The target was arsenate reductase from a Porticoccaceae bacterium.

Target sequence: MDYIYGIKTCDKVKKAVSWLQNNGVEYQYVDLRSKTFDNSKVDDWLRQVGSEQLLNKKSRTWRNLDESITSNIQDSHILSLLVEYPTLIKRPILESSDKLIIDFDEEKYLTFYTKKR

Starting nanobody, numbered sequentially along the chain: QVQLVESGGGLVQAGGTLKLSCAASGSTSSIFFMAWYRQAPGKQRELVASIFSDGFITYADSVKGRFTISKDNAENTLYLRMNSLKPEDTAVYYCKAITIDDEDSDPYWGQGTQVTVSS

In silico complex, binder last:
Amino acid sequence: MDYIYGIKTCDKVKKAVSWLQNNGVEYQYVDLRSKTFDNSKVDDWLRQVGSEQLLNKKSRTWRNLDESITSNIQDSHILSLLVEYPTLIKRPILESSDKLIIDFDEEKYLTFYTKKR
Amino acid sequence: QVQLVESGGGLVQAGGTLKLSCAASGSTSSIFFMAWYRQAPGKQRELVASIFSDGFITYADSVKGRFTISKDNAENTLYLRMNSLKPEDTAVYYCKAITIDDEDSDPYWGQGTQVTVSS
Repeated sequence: MDYIYGIKTCDKVKKAVSWLQNNGVEYQYVDLRSKTFDNSKVDDWLRQVGSEQLLNKKSRTWRNLDESITSNIQDSHILSLLVEYPTLIKRPILESSDKLIIDFDEEKYLTFYTKKR
Repeated sequence: QVQLVESGGGLVQAGGTLKLSCAASGSTSSIFFMAWYRQAPGKQRELVASIFSDGFITYADSVKGRFTISKDNAENTLYLRMNSLKPEDTAVYYCKAITIDDEDSDPYWGQGTQVTVSS
């Protein structure tokens, strides 16, 4: 069972879901804002891919911070912010077994599922 | 929308103490970051101290050990306690807030409160 994490109104999440459907992939959608979302996943993702890949630094919210602030933020603080504010997480996140793909990239999805079979 | 109103500025002698307040109103639950900035005459606005909603705090080197930032979440009020004030601390002090999940929103700024430190 593969999992796609995101926020339902996000265009890239919609594109990823459409790709999975069109390619016959069995998946479960998980909303990052859901109260039933297991926040320990965010810690696992940070350890696996790092904050550079996981944090949505292109958001206006993040860009409104001075560089002197953002350059001094520790990883433990990043985790706290992502848990408190899931919209700071890059999305979608595709989780299949122990593999993660951050953001939607059609070639990465195709390569992954071709190798999987 | 968020509105910010600063208060507590005034004239104080060097070595003195002031406490600034910034009252936030409106959609305050979306505030993820608040900060104090200051602008002296003829200079650019500079960061003084900041606080994230999770309690993480940053200070400019020039104020470390003298200034303390804090936030009362129940009252949605940001504070800056300024000890051991120096003439170079003379400036208009501004409150800044950043809201989350509003991709078109600019930061919110107060009108400022004047702090004047006499020698």

All structures and binding effects described here were inferred by computation rather than observed.

The first mutant carried the binder mutations F32G, S53R and D54T, and its predicted engagement with the target fell sharply. In the parent, the starting design, F32 lay against target T61, L65, L81 and Y85, while S53 hydrogen-bonded to target E84 and Y85, and D54 to target H77 and S80. The mutant could not be placed reliably. Removing the aromatic ring was a plausible cause, although the polar changes may have contributed.

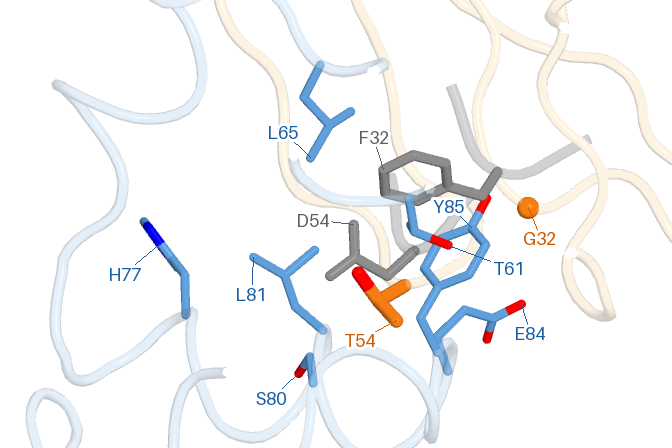
Binder D54T and F32G, with old side chains in gray and new in orange, beside target T61, L65, H77, S80 and Y85 in blue. The close-ups each come from a single predicted structure, whose polar contacts are dashed; the text follows the consensus of the predictions, so the two can differ.

In silico, F32I, F56V and D104G greatly lowered affinity. Smaller branched side chains replaced the ring at 32 and the ring resting on target H77, while D104 had only grazed target R60. No dependable binding mode emerged, so lost aromatic surface was only a tentative explanation.

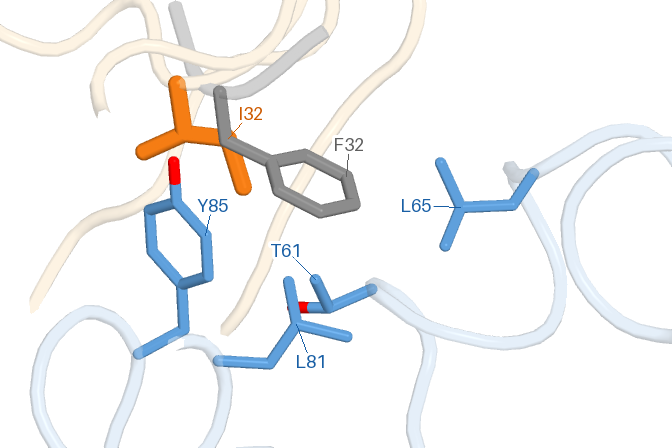
Binder F32I beside target T61, L65, L81 and Y85.

Given F52Y and S105V, the nanobody was predicted to bind far worse. F52 had nestled among target L65, I69, I73, H77 and L81, a largely nonpolar patch where a hydroxyl could be costly to bury. The S105 backbone had hydrogen-bonded to target R60 and N64, a geometry that valine might disturb. The modelled complex was too uncertain to distinguish these possibilities.

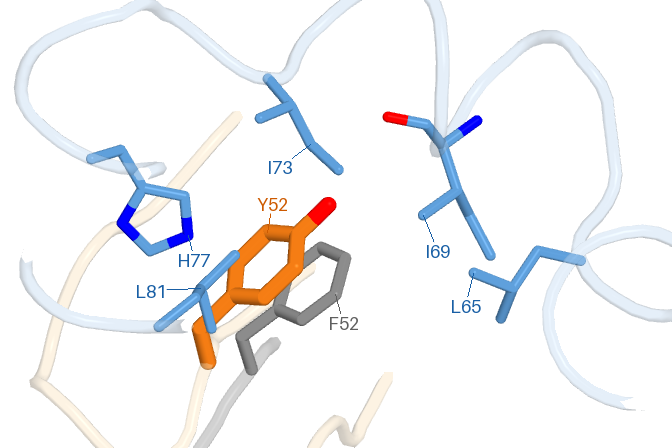
Binder F52Y among target L65, I69, I73, H77 and L81.

The S53N, F56Y and E103D mutant outperformed the parent in predicted binding and replaced it. Whereas E103 had no steady partner, D103 formed a salt bridge with target R91 and a backbone hydrogen bond to target R60. Nearby, binder D102 and S105 gained hydrogen bonds to target T87 and T61, respectively. Y56 stayed against target H77, and N53 lost the serine's hydrogen bonds. Better seating of the CDR3 loop may have outweighed that loss.

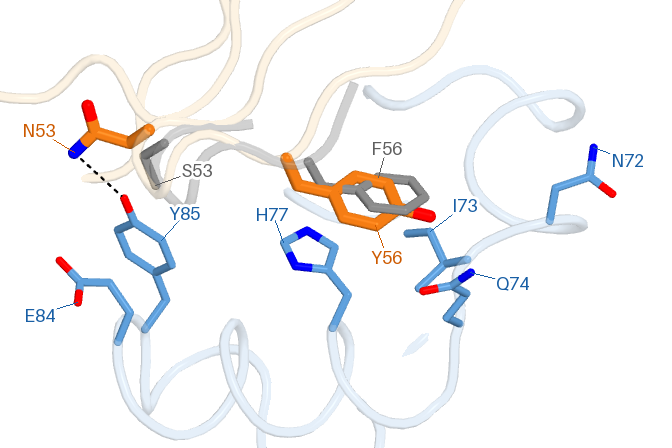
Binder F56Y and S53N near target H77, E84 and Y85.

Built from this new parent, the D54K, Y56L and D104N mutant was the weaker binder in the model. K54 exchanged hydrogen bonds to target H77 and S80 for a salt bridge with target E84, and L56 still touched target H77. Neutral N104 lost the salt bridge that D104 now made with target R60. The new ion pair apparently did not repay the combined losses.

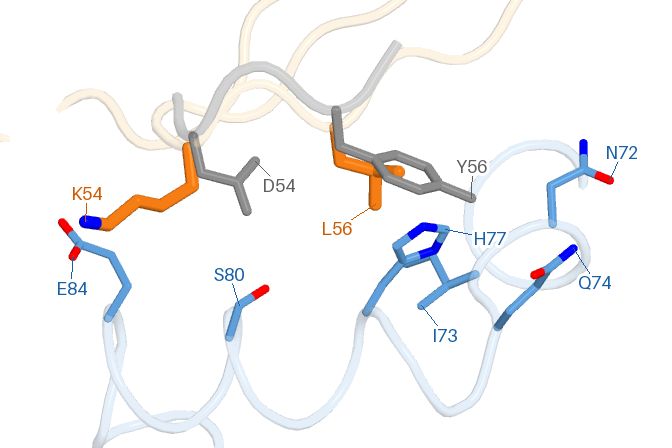
Binder Y56L and D54K near target H77, S80 and E84.

With T58I and P107V, predicted engagement intensified, and both mutations were carried forward. T58 had made no lasting contact, but I58 reached target I69 and N72, plausibly extending the hydrophobic interface. V107 lay against target N64 as proline had. Binder F52 also regained contact with target I73, and binder Y56 hydrogen-bonded to the backbone of target N72.

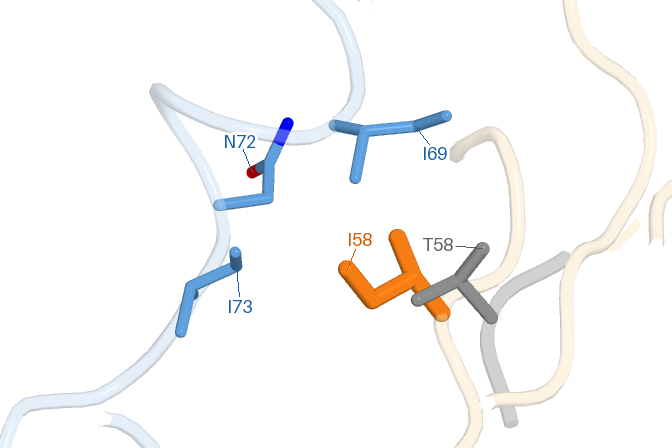
Binder T58I beside target I69, N72 and I73.

D54Q and I100W lowered the computed affinity. Q54 traded a hydrogen bond to target H77 for one to target E84. W100 kept the isoleucine's contacts with target T61 and Y85, spread onto P86 and T87, and hydrogen-bonded to the latter. This broader contact did not explain the decline.

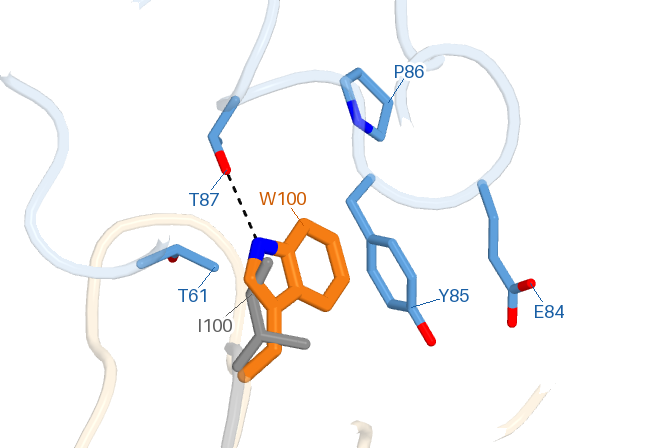
Binder I100W against target T61, Y85, P86 and T87.

When given F32P and D102E, the nanobody was expected to bind far worse. P32 touched target Y85 and hydrogen-bonded to it through the backbone, but no longer reached target T61 or L65. E102 kept its charge yet lost the salt bridge to target R33 and the backbone hydrogen bond to target T87. Either the missing ring or the longer acid could have been responsible.

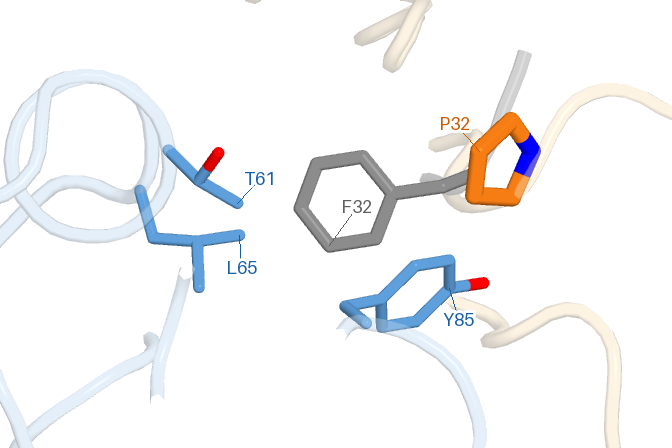
Binder F32P beside target T61, L65 and Y85.

The F33L and I100D mutant surpassed the parent in modelled binding and became the next parent. L33 retained target I69 but released L65. D100 still lay against target T61 and Y85 and added a hydrogen bond to T61, whose hydroxyl is a suitable partner for a carboxylate. Binder F32 gained contact with target L81, and binder D103 with target S59 and the R60 backbone. These gains apparently outweighed losses elsewhere, including the bond from binder K96 to target N64.

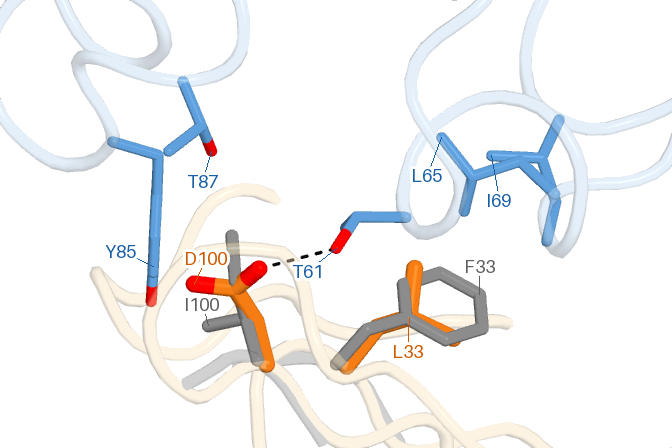
Binder I100D and F33L near target T61, L65, I69 and Y85.

The L33I, F52W and T99F mutant, made from that parent, was predicted to be a much weaker binder. L33 and F52 had shared target I69, with F52 also meeting target I73 and L81, while T99 only brushed target T61. Larger rings may have crowded the interface, but there was no trustworthy arrangement of the complex to confirm this.

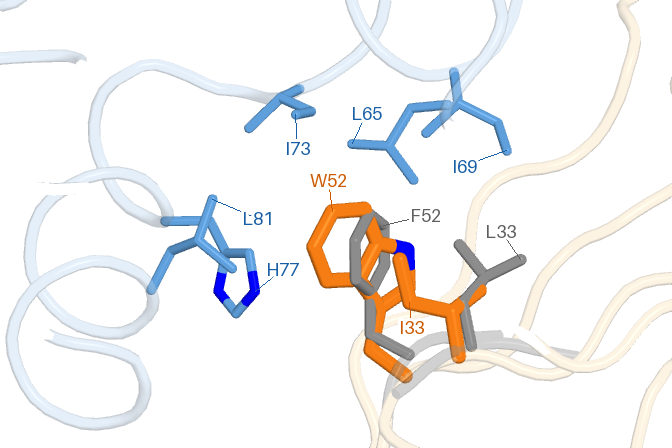
Binder F52W and L33I near target I69, I73 and L81.

With Y56D and D100Y, modelled engagement faded markedly. D56 hydrogen-bonded to target H77 but lacked the bond that Y56 now made to the backbone of target Q74. Y100 bonded to target T87 instead of T61. Binder F32 also lost target L81, and binder D102 its salt bridge with target R33, suggesting that the new side chains were accommodated at the expense of other contacts.

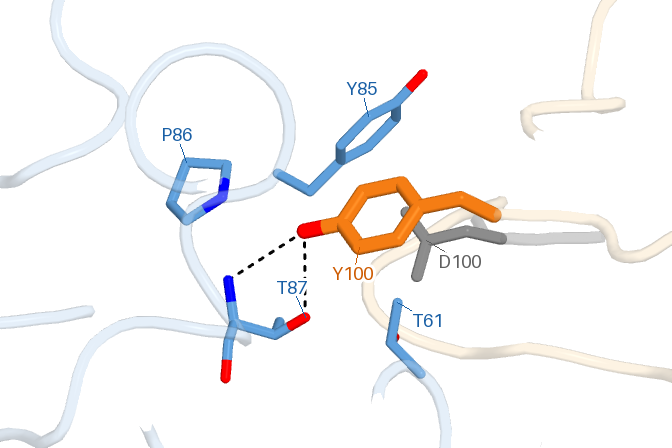
Binder D100Y beside target T61, Y85, P86 and T87.

In silico, F52M and I98L reduced affinity. M52 kept target I73 but lost I69 and L81, whereas L98 preserved the contacts with target N64 and L65. This suggested that flexible methionine filled the nonpolar patch less well than phenylalanine, although the mutations were not tested separately.

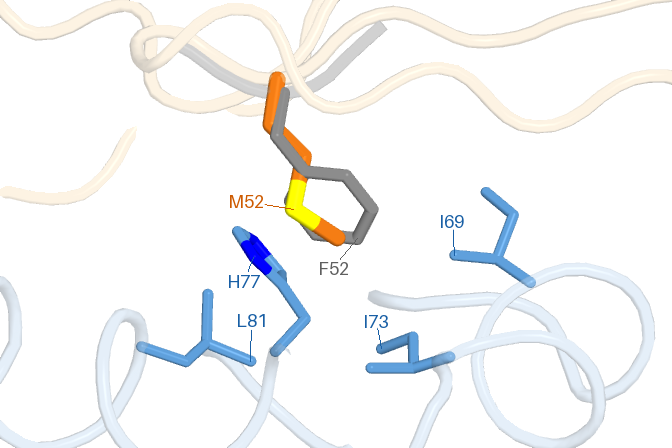
Binder F52M among target I69, I73, H77 and L81.

Given I98N and D102F, the nanobody was predicted to bind worse. N98 replaced packing against target N64 and L65 with a hydrogen bond to the N64 backbone. F102 gave up the salt bridge to target R33 and settled against target I7 and T87. Each exchange plausibly mismatched its surroundings, placing an amide near leucine and a nonpolar ring near arginine.

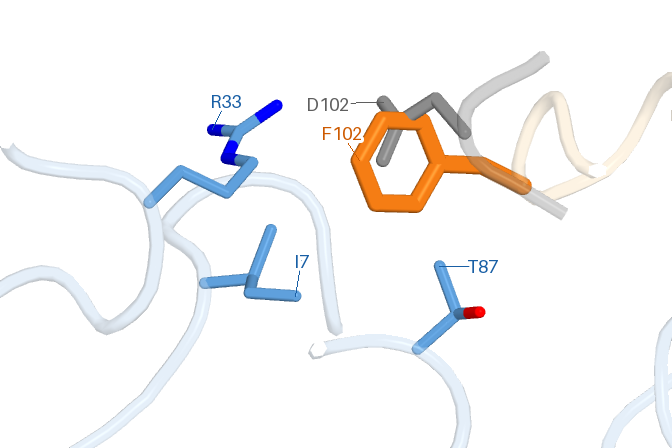
Binder D102F near target I7, R33 and T87.

The F32L, D100E and S105K mutant fell far short of the parent in computed binding. L32 retained target Y85 but lost T61, L65 and L81, and E100 shifted its hydrogen bonding from target T61 to T87. K105 found no stable partner, whereas the small serine had fitted against target R60 and T61 and bonded to R60 and N64. Both nonpolar and polar anchoring therefore appeared to suffer.

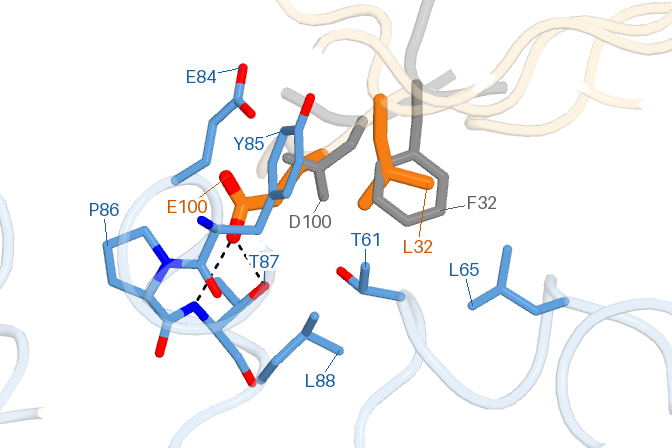
Binder D100E and F32L near target T61, L65, Y85 and T87.

Built from the same parent, the F52Y and D100T mutant was by far the weaker predicted binder. T100 reproduced the aspartate's contacts, though without its charge, and Y52 touched target H77 in place of I73. Binder D103 also withdrew from target S59 and R60. The result was consistent with the earlier F52Y mutant and a poorly tolerated hydroxyl, but neither mutant isolated that change.

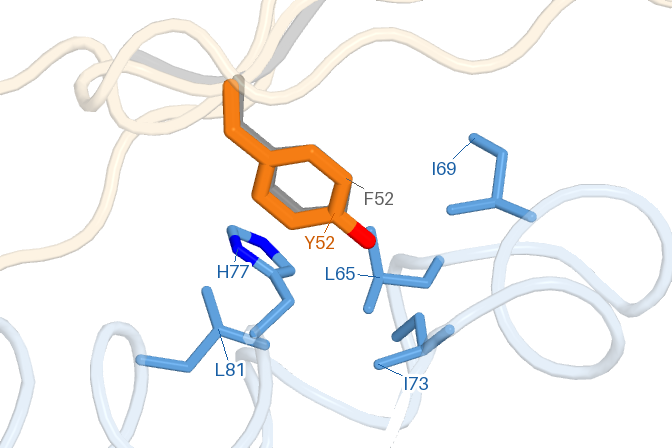
Binder F52Y beside target I69, I73, H77 and L81.

With F32A and D100E, predicted engagement dropped steeply. A32 touched only target Y85, its methyl group presumably too short to reach T61, L65 and L81. E100 stayed against target T61 and Y85 but again redirected its hydrogen bond to target T87, and binder D103 no longer rested on target R60.

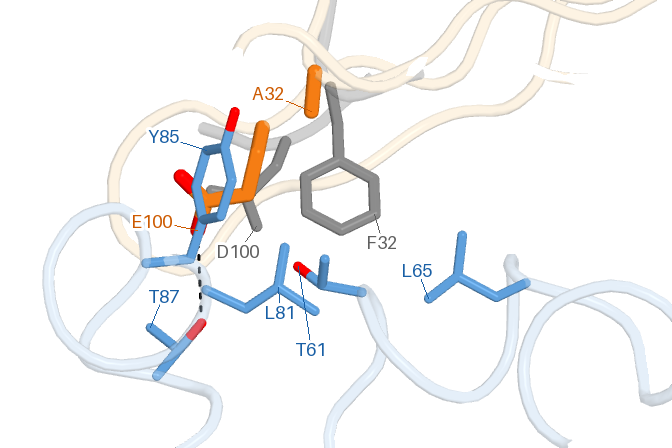
Binder D100E and F32A near target T61, L65, L81, Y85 and T87.

The best design overall combined F33L, S53N, F56Y, T58I, I100D, E103D and P107V. Its interface was modelled with confidence, and it was predicted to bind far better than the starting nanobody.

Final sequence: QVQLVESGGGLVQAGGTLKLSCAASGSTSSIFLMAWYRQAPGKQRELVASIFNDGYIIYADSVKGRFTISKDNAENTLYLRMNSLKPEDTAVYYCKAITDDDDDSDVYWGQGTQVTVSS

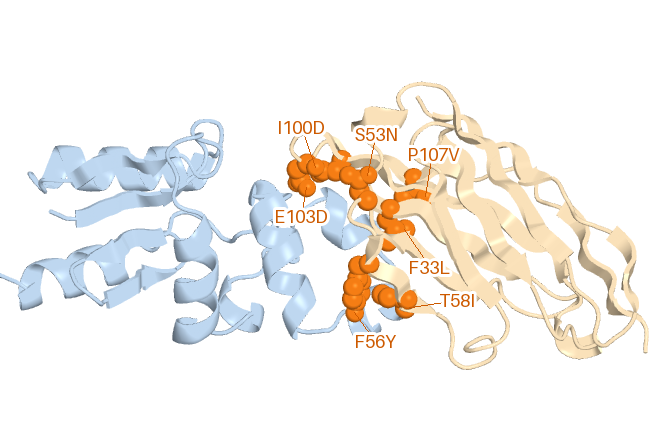
The final complex, with the target in pale blue, the binder in pale orange and side chains that differ from the start as orange spheres.

Because mutations always came in groups, preferences at single positions remained inferences. The predictions favored a hydrophobic center, with phenylalanine at binder position 32 against target T61, L65, L81 and Y85, and another at 52 against target I69, I73 and L81. Around it, they favored aliphatic side chains at 33 and 58 facing target I69 and at 98 facing target N64 and L65, with aspartate at 54 and tyrosine at 56 beside target H77.

In CDR3, they favored short polar residues: D100 bonded to target T61, D102 and D106 paired with target R33 and R60, respectively, and D103 and S105 lay along target R60 and T61. The changes to avoid, on these predictions, were replacing either central phenylalanine, even with another aromatic residue, lengthening or neutralizing the aspartates at 100 and 102, making 98 polar and enlarging 105.